Researcher: The binder covers a surface of strands, loops and a short helical stretch, where hydrophobic patches lie among arginines and lysines. The target is a DUF1905 domain-containing protein from Bacillota.

Target sequence: MKYTFTEKLLRQGNRYFIKIPFNIWEECGQKGLVPVKVSVEDHKFECRLIPKGAGNYYIPVKKSVVNKIDSNHETGVCFEVINGLTRINHDSPYTKEDPIRKIDGIRHITYPKNGYCGQICIAMLTGLSVDEIVEIMQAGAWQCSFSKLIETLDYFGISHEGKIIYTKGKEVTLPDCCIVNVKSEQKNHFSLFYKGRYYDTVGIDTNKVIGYLRIII

Starting minibinder, 91 residues: GEEEEEREFQRLLSRLRNEIASLNREEFFSELKSIISQFSSRGIQLTIKQFNQLLEAALINVELQRDDDEDEDEAFRRTEAEVEDILMEFQ

Structure prediction before any mutation:
């Protein structure tokens, strides 16, 4: 779907923006930061639409594009929403009712590269390869966070609890299926806990679980 | 209860959002820490919805404040990591 309008270029400090004159929540069914392909007076680029609240959005425009247009007049704008992972992903073929898979077992996955522990957890939950998960998440080595994990679980329709549980260093009883965050001296580590077993590519110090997100199976 | 906590959170978030464009990064994260600290000191862990709302505010702030030549994806990743570190610190 393509959206077309004309609006003035706005400046805020050293940055330039174009206000979108309609409600993105209502017209596009998108929330959060929305990735788009944009054309401003025939100058094309990709960016994320920036929410300002209540469905009001702005297009950030680089100075290199601003320098090529007449900023004193209304500017012709066209944008198209890019399919992919966002804070809200309306184009997923999966739902909570029809997820990528029903989790009835976990196959332990190894991966030769370091820094992919979060992506490995998703791969085991989805049944996809780690390389497929890296591509979908757009997250490389050491770039996986709980926020990225949650976005990816939501994309695949894998249900989870509404809160991340932080242990505060206390010993806890883990649920039947969860992604755990384990404190390390260098970097925190994600592991999958399923029916009493950690599915991990490295040794895990179970006394250092600092948080977890329950997966609803 | 949970309804009162949600209303309090939304009030604090609304105040932060009203200042988002005028706060530099240091000021913004000071206000964000204040919100998280108020709930964590009472033993209240934020919901994923509330976490996502704070993270969205942080991403908007960094997009408004970053230099034009700073890579957007790197700025967003750094900001996501910082917000998560703050949540872990104030547990």
């Amino acid at each position: 779907m393509k959206y077309t309008f004309t609006e003035k270029l706005l400046r805020q400090g050293n940055r330039y923006f174009i206000k979108i004159p309609f409600n993105i929540w209502e017209e596009c069914g998108q929330k959060g930061l929305v990735p788009v392909k944009v054309s401003v007076e025939d100058h094309k680029f990709e960016c994320r639409l920036i929410p300002k609240g209540a469905g009001n959005y702005y297009i950030p425009v680089k100075k290199s594009v601003v320098n090529k247009i007449d900023s004193n007049h209304e500017t012709g704008v066209c944008f198209e929403v890019i399919n992919g992972l966002t804070r809200i992903n309306h184009d997923s073929p999966y739902t909570k009712e029809d997820p990528i898979r029903k989790i009835d077992g976990i196959r332990h996955i190894t991966y030769p590269k370091n820094g992919y522990c979060g992506q490995i957890c998703i791969a085991m939950l989805t049944g996809l390869s780690v390389d497929e998960i890296v591509e979908i998440m757009q997250a490389g080595a050491w770039q996986c966070s709980f926020s990225k994990l949650i976005e990816t679980l939501d994309y695949f329709g894998i249900s989870h609890e509404g809160k991340i549980i932080y242990t505060k260093g206390k010993e806890v009883t883990l649920p039947d299926c969860c992604i755990v965050n384990v404190k390390s001296e260098q970097k925190n580590h994600f592991s999958l806990f399923y029916k009493g077993r950690y599915y991990d590519t490295v040794g895990i110090d179970t006394n250092k679980v600092i948080g977890y997100l329950r997966i609803i199976i | 209860g949970e309804e009162e906590e949600e209303r309090e959170f939304q009030r604090l978030l609304s105040r932060l959002r009203n200042e988002i464009a005028s706060l530099n990064r240091e000021e913004f994260f000071s206000e964000l820490k204040s919100i998280i600290s108020q709930f964590s000191s009472r033993g209240i862990q934020l919901t994923i919805k509330q976490f996502n709302q704070l993270l969205e505010a942080a991403l908007i702030n960094v997009e408004l404040q970053r230099d034009d030549d700073e890579d957007e994806d790197e700025a967003f990743r750094r900001t996501e990591a910082e917000v998560e570190d703050i949540l872990m610190e104030f547990q």

Modeller: Every structure and binding outcome here is a computed prediction, not a measurement. The binder initially docks mainly through its third and fourth helices. Each candidate is compared with the working design, the best one so far.

Researcher: The first candidate is R66N+E84Q. Binder R66 sits in a loop near the like-charged target R15, and E84, in helix 4, hydrogen-bonds to the backbone of target S147. What happens?

Modeller: The pair is predicted to be deleterious, and no reliable pose emerges. Glutamine may accept that backbone hydrogen bond less well than glutamate, though either mutation could be responsible.

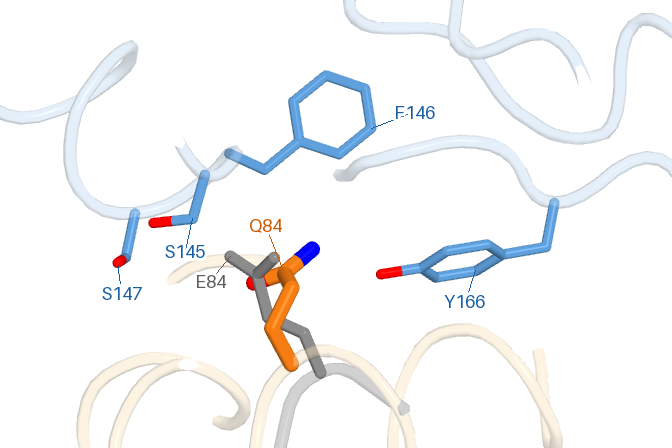
E84Q, laid onto the earlier pose near target S145, F146 and S147, with the old side chain gray, the new one orange and target residues blue. Here and below, any dashes link polar atoms that lie close in one sampled model; the discussion ignores those that don't recur across predictions.

Researcher: What about R17S+E72Y? Binder R17, in helix 1, has no consistent target contact, while E72, in helix 4, forms a salt bridge with target R48.

Modeller: Computed binding goes down, and the docking is uncertain. An aromatic ring may fit poorly beside target R48, or serine may weaken helix 1.

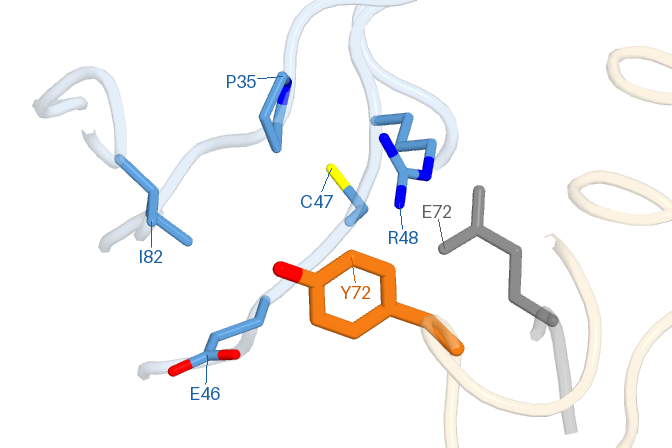
E72Y with target E46, C47 and R48.

Researcher: In E63Q+E72A, that same E72 changes along with binder E63, in helix 3, which lies against target I50 and has a salt bridge and backbone hydrogen bond with target R15.

Modeller: It underperforms in silico, without a dependable pose. Two charge pairings are removed together, and alanine probably offers too little surface to target R48 in exchange.

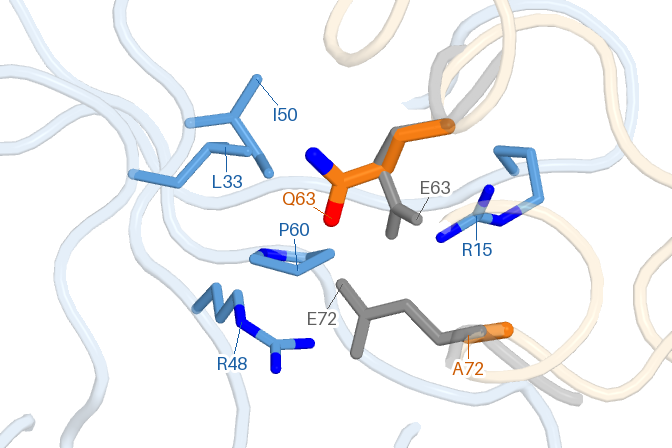
E63Q+E72A, laid onto the earlier pose near target R15, R48 and I50.

Researcher: How does I48V+E56W fare? Both sit in helix 3. Binder I48 nestles among target I150, G162, K163 and I164, with a backbone hydrogen bond to G162, and E56 rests on target P51.

Modeller: It is expected to hurt, and the binder cannot be placed with confidence. Valine may underfill that hydrophobic site, or tryptophan may crowd the proline.

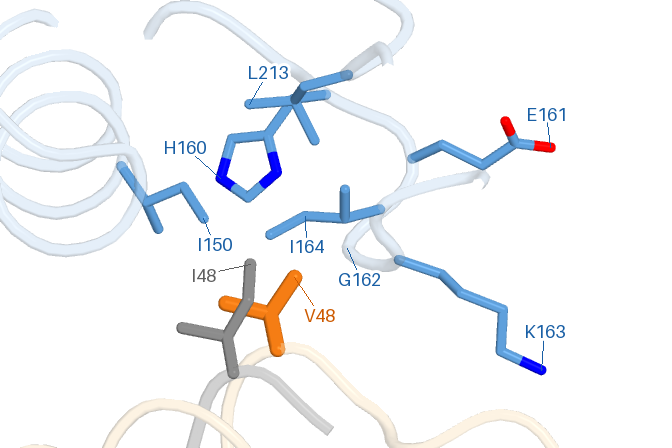
I48V with target I150, G162, K163 and I164.

Researcher: And I48H+E56R, replacing the same residues at the same contacts?

Modeller: Computed binding falls, again with no trustworthy pose. Polar histidine is plausibly a poor match for the target's isoleucines, and arginine brings positive charge to an already basic surface.

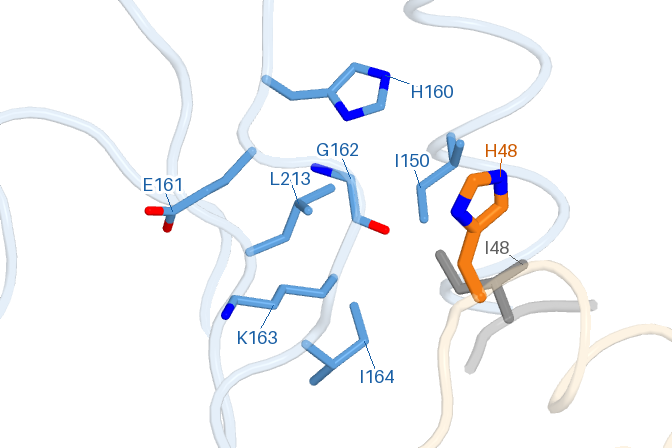
I48H with target I150, G162, K163 and I164.

Researcher: Next is N52L+L87F. Binder N52, in helix 3, touches and hydrogen-bonds to target R87. Binder L87, in helix 4, only grazes target Y166.

Modeller: This is predicted to be strongly beneficial and becomes the working design. Binder L52 lies against target S147, and F87 against target Y166. Binder Q45 also gains contact with target K163 and a hydrogen bond to the I164 backbone. Better nonpolar packing, including ring against ring, is a likely reason, but the credit belongs to the pair.

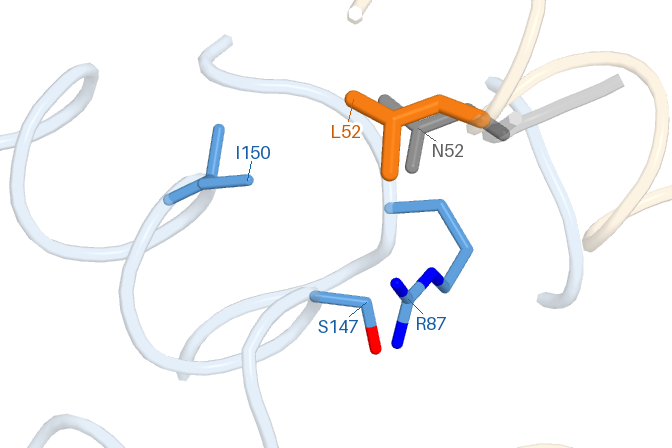
N52L with target R87, S147 and I150.

Researcher: On that background, what does E72I+M88E do? Binder E72 now lies along target R48, with a backbone-directed hydrogen bond as well as its salt bridge. M88, in helix 4, contacts target Y166 and I210.

Modeller: It outperforms by a wide margin in silico, so both mutations are carried forward. Binder I72 rests on target R48, and E88 keeps Y166 but loses I210. Helix 1 joins in, with binder R17 hydrogen-bonding to the target P51 backbone and A21 engaging target R15. Binder E63 loses its bonds to that arginine, and R66 no longer sits near its charge.

Isoleucine may suit the arginine's hydrocarbon stem better than tyrosine or alanine, and E88 may benefit from the basic surroundings. Their contributions cannot be separated.

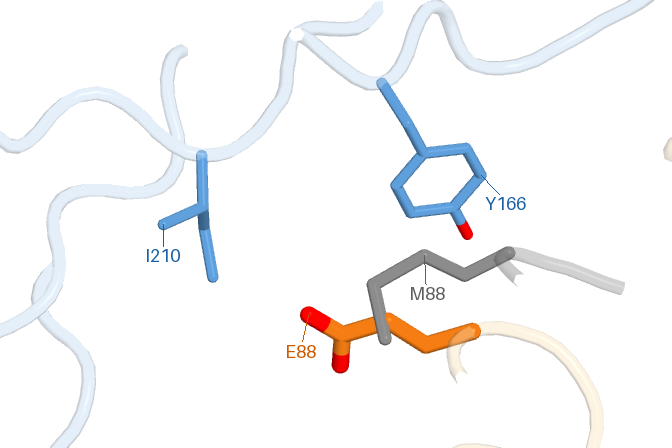
M88E with target Y166 and I210.

Researcher: Consider L52A+E63Q. Binder L52 touches target S147. E63 now lies against target C47, R48 and I50, hydrogen-bonding to the R48 backbone.

Modeller: The pair is predicted to be neutral, so the working design stays. Binder A52 has no lasting contact, while Q63 keeps the bond to target R48 and adds a backbone bond to target K62. Binder E80 gains hydrogen bonds to target S145 and S147, while binder I60 and L64 lose some packing. Gains may offset losses, and neither the leucine nor the charge seems indispensable here.

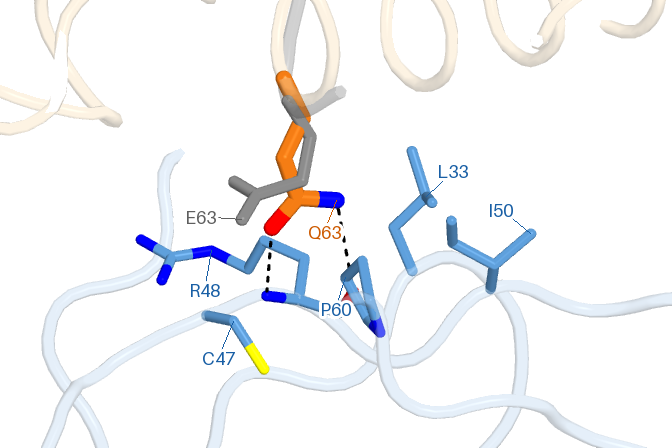
E63Q with target C47, R48 and I50.

Researcher: What of Q45V+Q65R? Binder Q45, in a loop, touches target K163, bonds to it through the backbone, and hydrogen-bonds to the I164 backbone. Q65, in helix 3, just brushes target R15.

Modeller: Computed binding is essentially unchanged, and neither is kept. Binder V45 retains both interactions with target K163 but loses the I164 bond, which suggests that bond is expendable. Binder R65 only skims target R15 and K62.

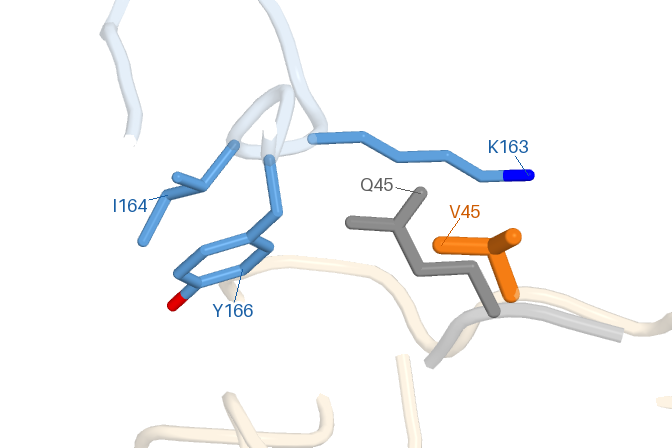
Q45V with target K163, I164 and Y166.

Researcher: Take E56D+E63W. Binder E56 now only grazes target G32, L33 and P51, while E63 has its contacts along target C47, R48 and I50.

Modeller: This is expected to hurt badly. Binder D56 remains peripheral. W63 reaches target I50 and P60 but loses the R48 backbone bond, and binder R17, R66 and I72 each lose a contact. The bulky ring may unsettle its neighbours, and aspartate is a weaker helix former.

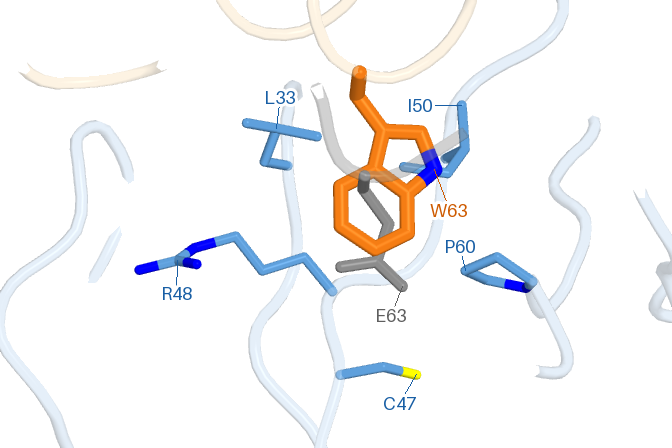
E63W with target R48, I50 and P60.

Researcher: How about A21Q+E56I? Binder A21, in helix 1, sits against target R15 with a backbone hydrogen bond, and E56 is at the edge, by target L33 and P51.

Modeller: Computed binding drops sharply, leaving no credible pose. A longer side chain at 21 may obstruct the close approach to target R15, though the isoleucine could also contribute.

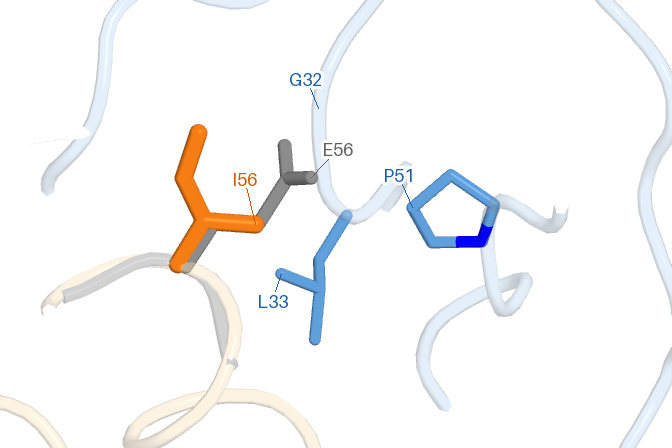
E56I, laid onto the earlier pose near target G32, L33 and P51.

Researcher: A21K+R66Y changes that alanine beside target R15 together with binder R66, which now hydrogen-bonds to the target E46 backbone and, through its own backbone, to target K62.

Modeller: It underperforms severely in silico, and the binder shifts. Binder K21 lands near the like-charged target K52, while Y66 only brushes target R15 and K62. Binder R17, T47 and I60 lose contacts too. Charge repulsion and lost hydrogen bonds are plausible causes.

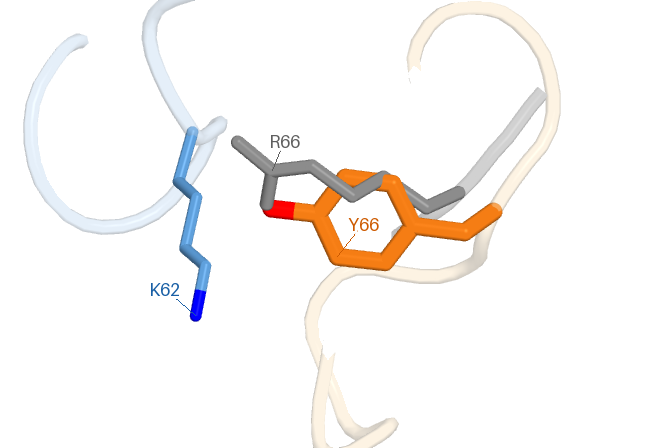
R66Y with target K62, the old binder laid onto the new pose.

Researcher: What happens with F76K+E84L, both in helix 4? Binder F76 rests on target L33 and L85. E84 now hydrogen-bonds to target S145 and S147 and to the backbone of F146 and S147.

Modeller: The pair is predicted to be highly deleterious, with no reliable docking. Lysine puts a charge against the leucines, and leucine cannot accept those hydrogen bonds with its side chain. Either mismatch might be enough.

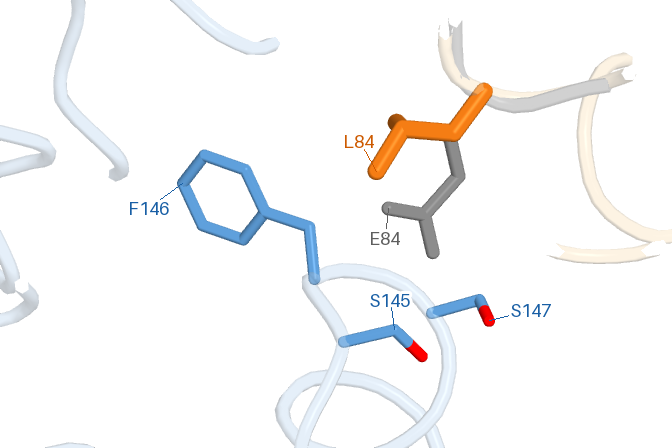
E84L, laid onto the earlier pose near target S145, F146 and S147.

Researcher: And L46E+Q65D? Binder L46, in a loop, has only marginal contact with target K163, as Q65 does with target R15.

Modeller: Computed binding falls steeply, and the pose is uncertain. Such faint contacts do not explain it. The mutations may disturb the binder's own fold.

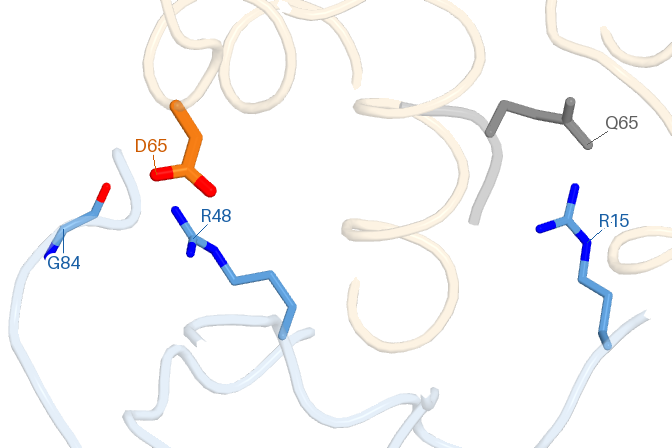
Q65D, laid onto the earlier pose near target R15, R48 and G84.

Researcher: E63Y+L64Q alters neighbours in helix 3. Binder E63 lies along target C47, R48 and I50. L64 covers target I50 and P60 and has a backbone hydrogen bond to target R15.

Modeller: A large loss of binding is predicted. Binder Y63 keeps the bond to target R48 and touches I50 and P60. Q64 keeps its backbone bond but loses the hydrophobic packing, and binder R17 and A21 lose their contacts. A ring at 63 probably cannot stand in for the leucine, and may displace helix 1.

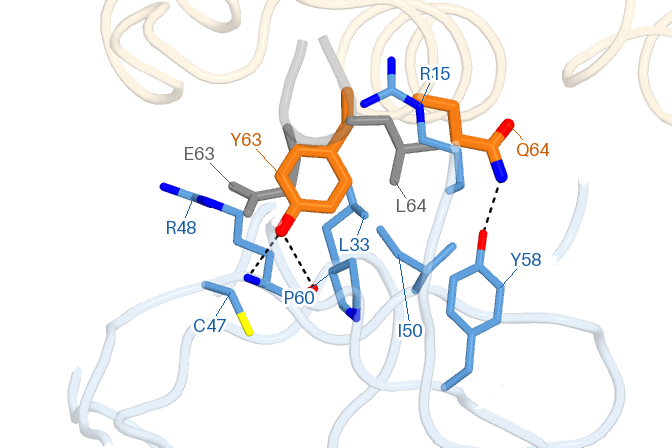
E63Y+L64Q with target R15, R48, I50 and P60.

Researcher: What does E56W+L59V do? Binder E56 skims target G32, L33 and P51, and L59, also in helix 3, lies against target L33 and R87.

Modeller: It is expected to hurt greatly. Both new residues touch target L33, but V59 no longer reaches target R87. The pose moves, and binder R17, A21 and L64 lose contacts. Added bulk beside a shortened side chain may tilt the helix.

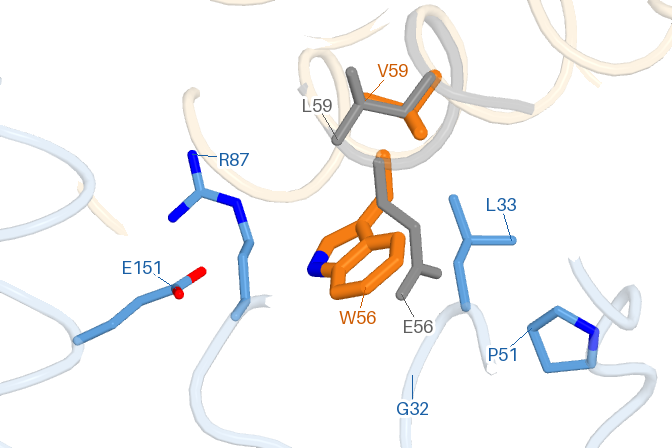
E56W+L59V with target L33, P51 and R87.

Researcher: Which design is best overall, and what does this target want?

Modeller: The start plus N52L+L87F+E72I+M88E far outperforms the original in silico, with a confidently predicted interface.

Final sequence: GEEEEEREFQRLLSRLRNEIASLNREEFFSELKSIISQFSSRGIQLTIKQFLQLLEAALINVELQRDDDEDIDEAFRRTEAEVEDIFEEFQ

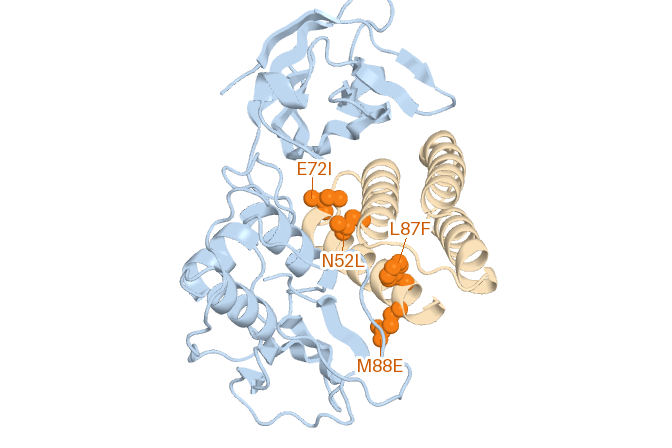
The final complex, with the target pale blue, the binder pale orange and the changed side chains as orange spheres.

Modeller: The predictions favor hydrophobic anchors: binder I48 among target I150 and I164, L59 and F76 on target L33, I60 and L64 on target I50, I72 along target R48, and F87 against target Y166. Polar contacts accompany them, with binder E84 at target S145 to S147, D73 paired with target R48, and E80 with target R87 and K148.

They also favor a small residue at binder 21, beside target R15, and glutamate or glutamine at 63. Binder positions 45 and 52 appear tolerant.

The changes to avoid are aromatic rings at binder 63, shorter or polar replacements for the anchors, and loss of the carboxylate at 84. Binder E56 is best retained, since every candidate replacing it underperforms in silico, although its contacts do not show why. All mutations come in pairs, so each single-position preference remains an inference.